The target is the bacterial [ribosomal protein bS18]-alanine N-acetyltransferase.

Target sequence: MPKRSKFKMRVMTKADLDTVMEIERKSFEQPYSREIIAQELRIKSAHLRVALSRRKIVGYIDFWLVHDEMELISIAVHPEFKQRGVGQTMMQEMFRFAEQHQAKFIYLDVRRSNAPAQALYEKFGFVRAGLRRRYYSDNQEDAIIMKRVLE

Starting nanobody, numbered sequentially rather than by an antibody scheme: QVQLQESGGGLVQAGGSLRLSCAASGNIISTNTAGWYRQAPGKEREFVAGITRSGGTAYADSVKGRFTISRDNAKNTVYLQMNSLKPEDTAVYYCAVANSFFFRYYRARAYWGQGTQVTVSS

Predicted complex (target, then binder):
Amino acid sequence: MPKRSKFKMRVMTKADLDTVMEIERKSFEQPYSREIIAQELRIKSAHLRVALSRRKIVGYIDFWLVHDEMELISIAVHPEFKQRGVGQTMMQEMFRFAEQHQAKFIYLDVRRSNAPAQALYEKFGFVRAGLRRRYYSDNQEDAIIMKRVLE
Amino acid sequence: QVQLQESGGGLVQAGGSLRLSCAASGNIISTNTAGWYRQAPGKEREFVAGITRSGGTAYADSVKGRFTISRDNAKNTVYLQMNSLKPEDTAVYYCAVANSFFFRYYRARAYWGQGTQVTVSS
Repeated sequence: MPKRSKFKMRVMTKADLDTVMEIERKSFEQPYSREIIAQELRIKSAHLRVALSRRKIVGYIDFWLVHDEMELISIAVHPEFKQRGVGQTMMQEMFRFAEQHQAKFIYLDVRRSNAPAQALYEKFGFVRAGLRRRYYSDNQEDAIIMKRVLE
Repeated sequence: QVQLQESGGGLVQAGGSLRLSCAASGNIISTNTAGWYRQAPGKEREFVAGITRSGGTAYADSVKGRFTISRDNAKNTVYLQMNSLKPEDTAVYYCAVANSFFFRYYRARAYWGQGTQVTVSS
């Protein structure tokens, strides 16, 4: 039986963007602009969800589905809520979506130095599938490609 | 060094059509996600259309049903067929090739073309 989540998930809306941008700026050295995220809300292939603690947004996840292939684009947790299961809850939401839409693969890229994120993905059955050299434009860090095969 | 070169832009009346091409100097089209982005004056670059390595396609809502992305791996070229053009489609159109979709281009290394101007008159 799945554990009951402390955090609720719902579809991101335009009204959420100020709070999402706070999390984005705190989470990434090269944050996306508000306008880029707002544009993505209008793309059918893009699926953006927020995690809530009570009524406070504490994280968000951005994944795409194109035909039967999914890609995890971004996942971010408010710094004050790290290590409390928010990331796990958001990953579970993505996997429920994948099952409901019969996705066959999920891909992601993660910084070689980001051991906590890699551990989270490995917990969800992602395996290393390759390396992209000098992938990140800020520091030319390599990305590890991770893949989850579904059903 | 890989280079991307767009062509096919120009001036067209509303309701008209244009076909943009993006030729790559390296053999990178078949092994990567490719896409078209556009930037109007005073706005940020926005996603228009993308095509995955397996041929799956995605479109911005504003262009769906009017624009079609395709590629020819033998010619190492990506295309954007633009029909039913509107003045709001006026922008510089950029081709991009990267390992991942859309938002990852800002955080990740991608190959970008120089852009081609599309102007749609009313």

All structures and effects on binding are computed, not measured.

## Design 1

Problem: What do N99Q, F102L, R104Y and R107H do together in the binder's CDR3?

Solution: They are predicted to be severely damaging. In the parent, these positions contact target R132, W64 and I73, while R107 salt-bridges target E24 and hydrogen-bonds Q30 and S137. The variant cannot be placed reliably, and no single substitution can be blamed.

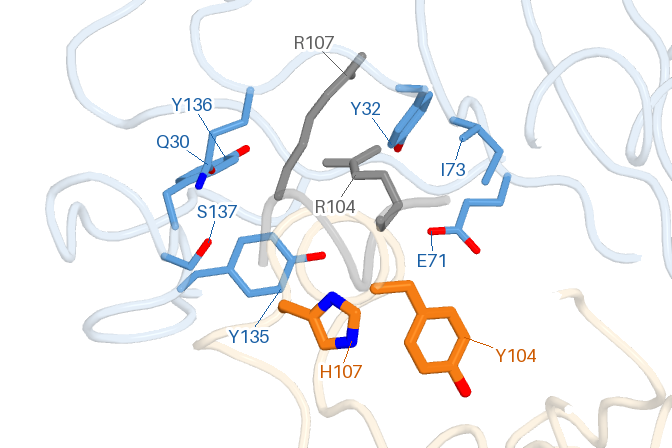
R107H and R104Y overlaid on the parent's pose near target Q30, Y32, I73 and S137, with old side chains gray, new ones orange and target residues blue. Dashes in these pictures mark polar contacts in a single prediction; only those that persist from model to model count as bonds in the text.

## Design 2

Problem: How does the parent take A58L and Y59S in CDR2, with F103M and R107Y in CDR3?

Solution: The set is predicted to be damaging. The binder shifts, L58 only grazes target V66, and the other new residues make no lasting contact. Arginine's salt bridge disappears, as does framework F47's packing on target I43 and W64.

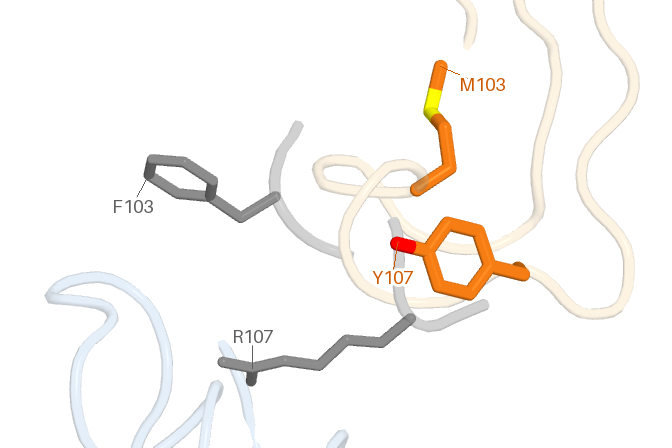
R107Y and F103M, with the parent overlaid on the new pose.

## Design 3

Problem: What about R107K alone?

Solution: It is predicted to be tolerated, and the parent stays. Lysine keeps the charge, but the pose moves and it holds none of arginine's contacts. New packing, including binder T52 on target E69, may compensate.

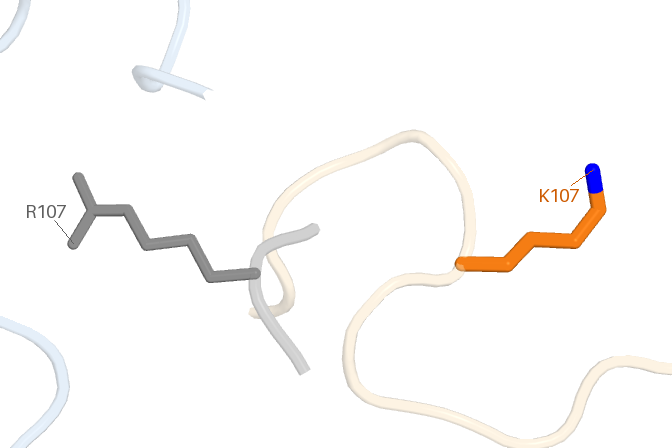
R107K, with the parent overlaid on the new pose.

## Design 4

Problem: What follows from R53I in CDR2?

Solution: This substitution is predicted to be advantageous and enters the parent. R53 sits near the likewise positive target R132, whereas isoleucine makes no persistent contact. The gain plausibly comes from relieving that repulsion.

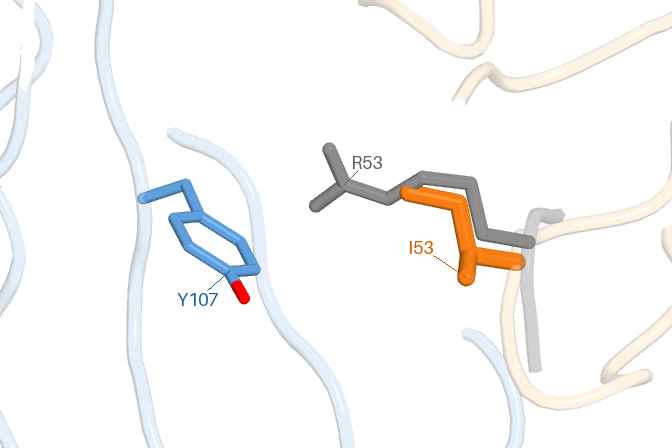
R53I beside target Y107.

## Design 5

Problem: How does R109S in CDR3 fare?

Solution: Serine is predicted to be tolerated, but is not kept. It loses arginine's packing on target Y135 and hydrogen bond to Q140. The backbone pairing with Y135 survives, suggesting that the main chain matters most here.

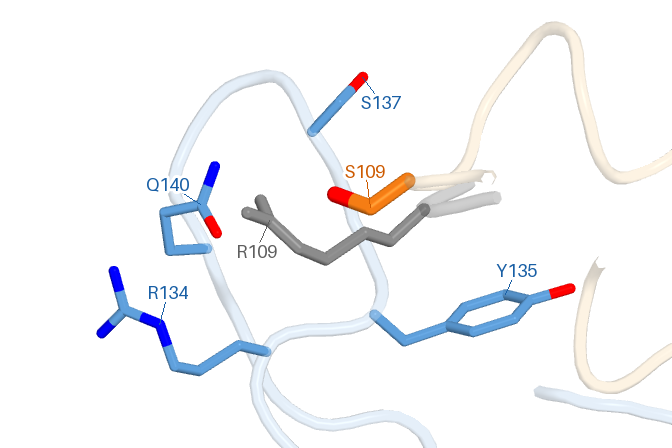
R109S near target R134, Y135, S137 and Q140.

## Design 6

Problem: What happens when N32R in CDR1 joins S100A, R104H and R107W?

Solution: Together they are predicted to be highly damaging. Alanine lacks the hydroxyl that bonds to target E71, and tryptophan cannot replace the salt bridge to E24. H104 packs on target Y32 and I73, apparently too little compensation, while binder position 32 remains disengaged.

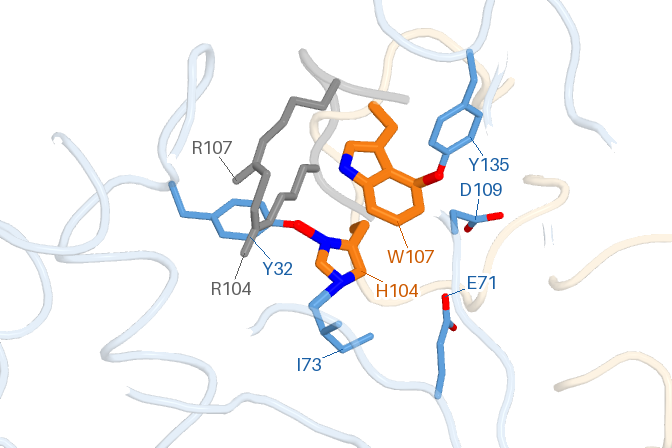
R107W and R104H near target Y32, I73 and Y135, with the parent overlaid on the new pose.

## Design 7

Problem: What results from S54R in CDR2 with R104Q, R107F and R109K?

Solution: The combination is predicted to be severely damaging. It removes the serine that hydrogen-bonds target E69 and the positive charge facing E24. No dependable pose emerges, so the cause remains uncertain.

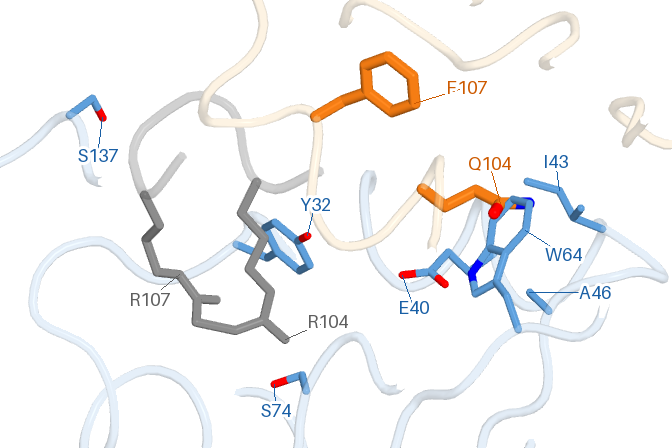
R107F and R104Q overlaid on the parent's pose near target Y32, E40, W64 and S137.

## Design 8

Problem: How does the binder respond to A58F?

Solution: The larger residue is predicted to be tolerated, leaving the parent unchanged. Like alanine, it packs on target W64, and it also reaches V66. Binder F47 loses its contact with W64, perhaps cancelling the benefit.

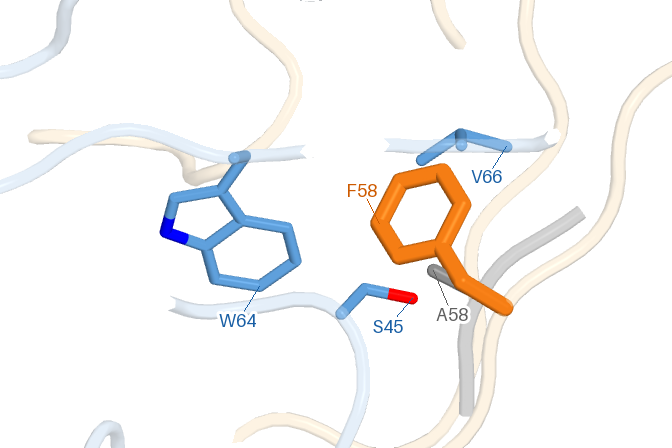
A58F against target S45, W64 and V66.

## Design 9

Problem: What does F103M do by itself?

Solution: It is predicted to be tolerated and is not carried forward. Phenylalanine only brushes target Y32, while flexible methionine packs on I36 and E40 and bonds to Y32 through its backbone. Added contacts evidently need not improve a design.

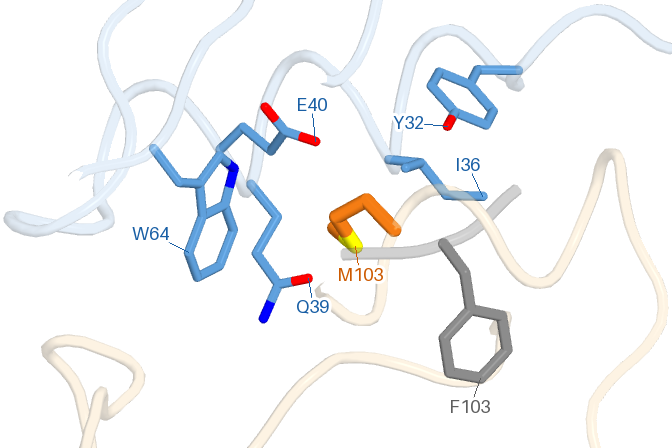
F103M among target Y32, I36, Q39, E40 and W64.

## Design 10

Problem: What is the effect of F101Y, which adds a hydroxyl in CDR3?

Solution: Tyrosine is predicted to be tolerated, and the parent stands. Phenylalanine packs on target V66 and E71, with a backbone bond to E71. Tyrosine instead hydrogen-bonds E69 and lies against target Y107, while binder F102 takes up packing on E71, seemingly an even exchange.

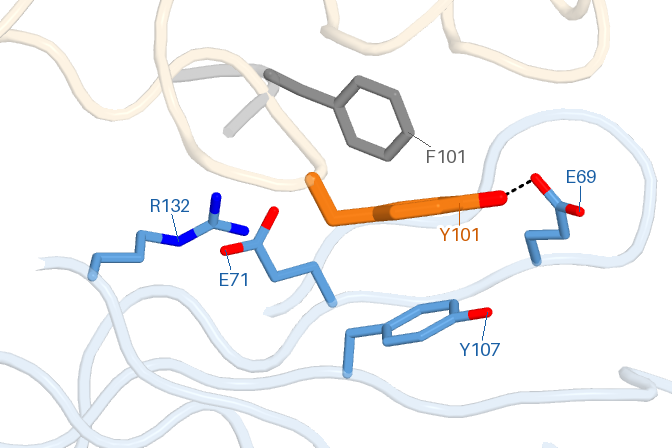
F101Y near target E69, E71, Y107 and R132, with the parent overlaid on the new pose.

## Design 11

Problem: How do N32Y, F101H, R104D and A108P act together?

Solution: They are predicted to be damaging. H101 leaves target V66 and E71 for E69 and Y107, and D104 hydrogen-bonds target Y32, but binder position 32 still engages nothing. Proline loses alanine's packing on target Y135. That loss or the charge reversal at 104 could contribute.

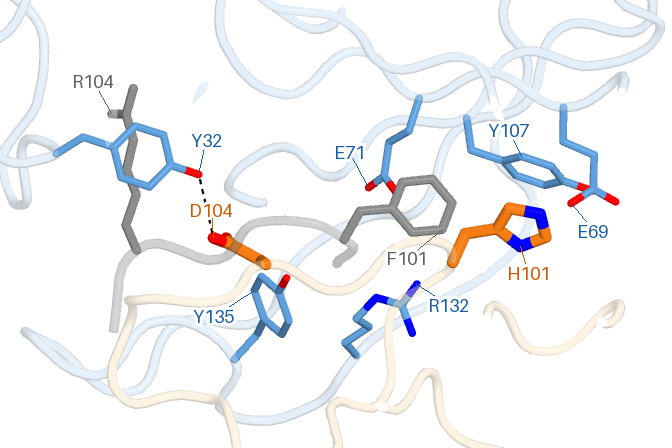
R104D and F101H near target Y32, E69, E71 and Y107, with the parent overlaid on the new pose.

## Design 12

Problem: What does A58V bring?

Solution: Valine is predicted to be damaging. It retains alanine's contact with target W64 and adds S45 and V66, so the contacts do not explain the result. Size alone is an unlikely cause, since phenylalanine is tolerated.

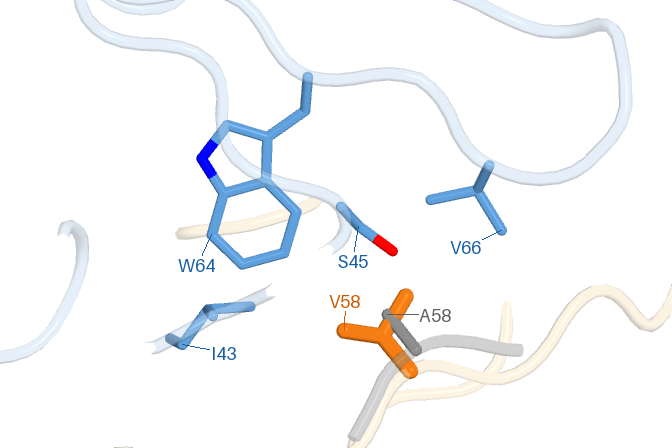
A58V near target I43, S45, W64 and V66.

## Design 13

Problem: How does CDR3 fare with N99G, F102D, Y106T and R107S?

Solution: These smaller residues are collectively predicted to be damaging. G99 gives up packing on target R132 and Y135, T106 leaves Y32 and I36, and S107 loses the E24 salt bridge. D102 trades target W64 for Y32 and I73. The loop probably fills the site less well.

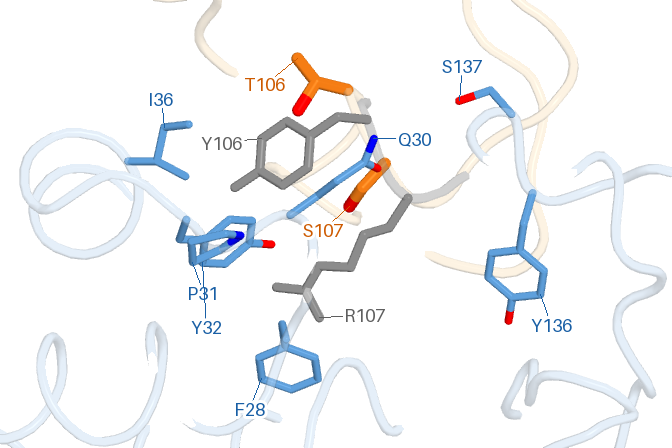
R107S and Y106T near target Q30, Y32, I36 and S137.

## Design 14

Problem: What comes of S100Y, F102Y, R107Q and A108T?

Solution: This group is predicted to be damaging. Y100 replaces a hydrogen bond to target E71 with packing, Y102 moves from W64 to I73, and T108 stays on Y135. Neutral glutamine forfeits the E24 salt bridge, a plausible but unproven contributor.

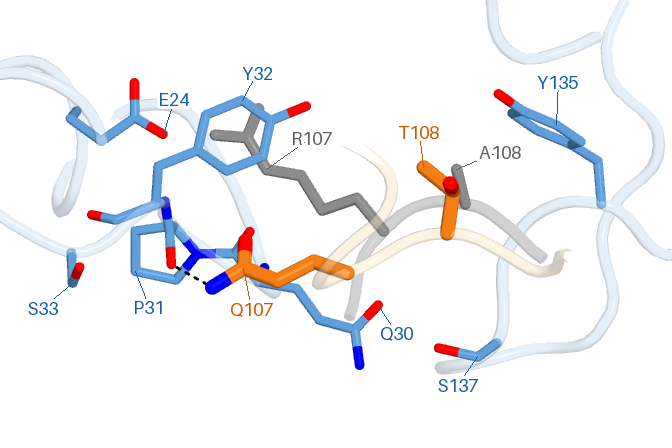
R107Q and A108T near target E24, Q30, Y32, Y135 and S137.

## Design 15

Problem: What does N99H do in CDR3?

Solution: Histidine is predicted to be advantageous and joins the parent. Asparagine packs on target R132 and Y135, whereas histidine both packs on R132 and hydrogen-bonds it. A flat ring that can accept a hydrogen bond may suit this arginine.

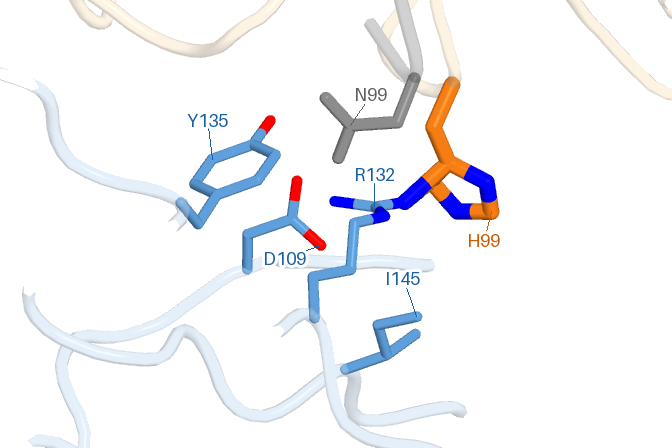
N99H near target D109, R132, Y135 and I145.

## Design 16

Problem: What happens with I53K, F101N, R107K and A108V?

Solution: The set is predicted to be advantageous and becomes the parent. R107 in the preceding parent bonds to target Q30 and S137 but lacks the E24 salt bridge. K107 keeps those bonds, restores the bridge and packs on Q30, P31 and Y32.

N101 leaves the patch around target W64 and E71 to hydrogen-bond R132 and pack on target Y107, while V108 stays on Y135. K53 makes no lasting contact and shows no close approach to R132, unlike the original arginine. Credit belongs to the group, especially as R107K alone was merely tolerated in an earlier parent.

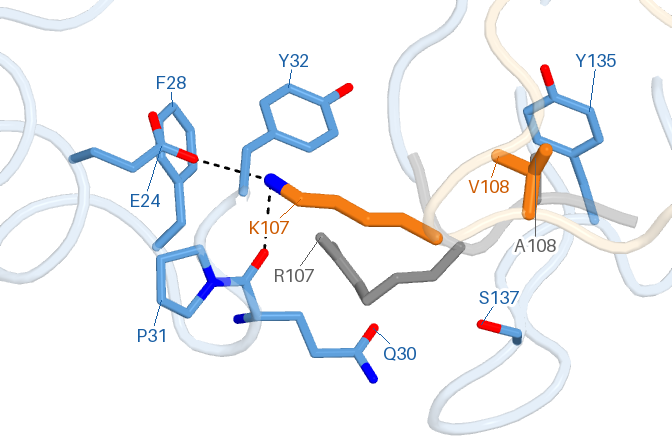
R107K and A108V near target E24, Q30, P31, Y32, Y135 and S137.

## Design 17

Problem: How does this parent take R104I?

Solution: The substitution is predicted to be severely damaging and is dropped. Arginine packs on target I73, but isoleucine finds no stable partner. Binder S100 and Y106 also lose their packing on target Y135 and Y32, suggesting that the long, charged side chain helps seat the loop.

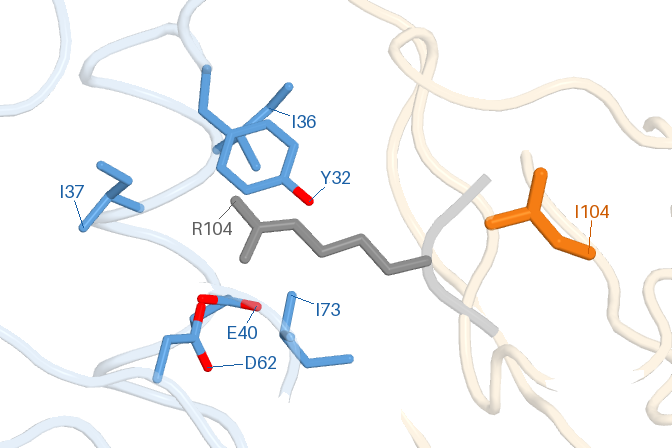
R104I near target Y32, I36, E40, D62 and I73.

## What this target wants

Design 16 is the best overall, with a confidently modelled interface and a large predicted improvement over the start. It carries R53K, N99H, F101N, R107K and A108V.

Final sequence: QVQLQESGGGLVQAGGSLRLSCAASGNIISTNTAGWYRQAPGKEREFVAGITKSGGTAYADSVKGRFTISRDNAKNTVYLQMNSLKPEDTAVYYCAVAHSNFFRYYKVRAYWGQGTQVTVSS

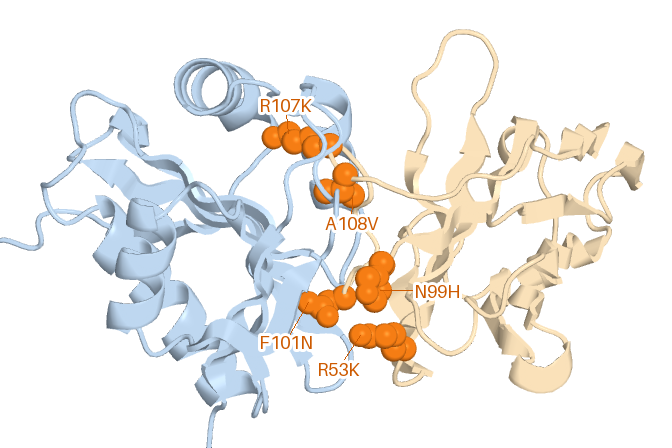
The final complex, with the target pale blue, the binder pale orange and side chains differing from the start as orange spheres.

The predictions favor an interface led by CDR3. Binder position 107 suits a long, positive side chain that can reach target E24 while bonding to Q30 and S137. Arginine is favored at 104, against target I73, and histidine at 99, beside target R132, where binder N101 also bonds.

Aromatic residues supply broad packing: binder F102 covers target W64, V66 and E69 to E71, F103 meets W64, and Y106 rests on Y32 and I36. A small side chain at 108 packs on target Y135, while 109 pairs with it through the backbone and accepts serine. Framework F47 and D61 add support around target R42 to K44.

The predictions argue against isoleucine at 104, valine at 58 and arginine at 53. Every design with a residue other than arginine or lysine at 107 also fares worse, though always alongside other substitutions. Extra contacts alone are no guarantee of stronger predicted binding.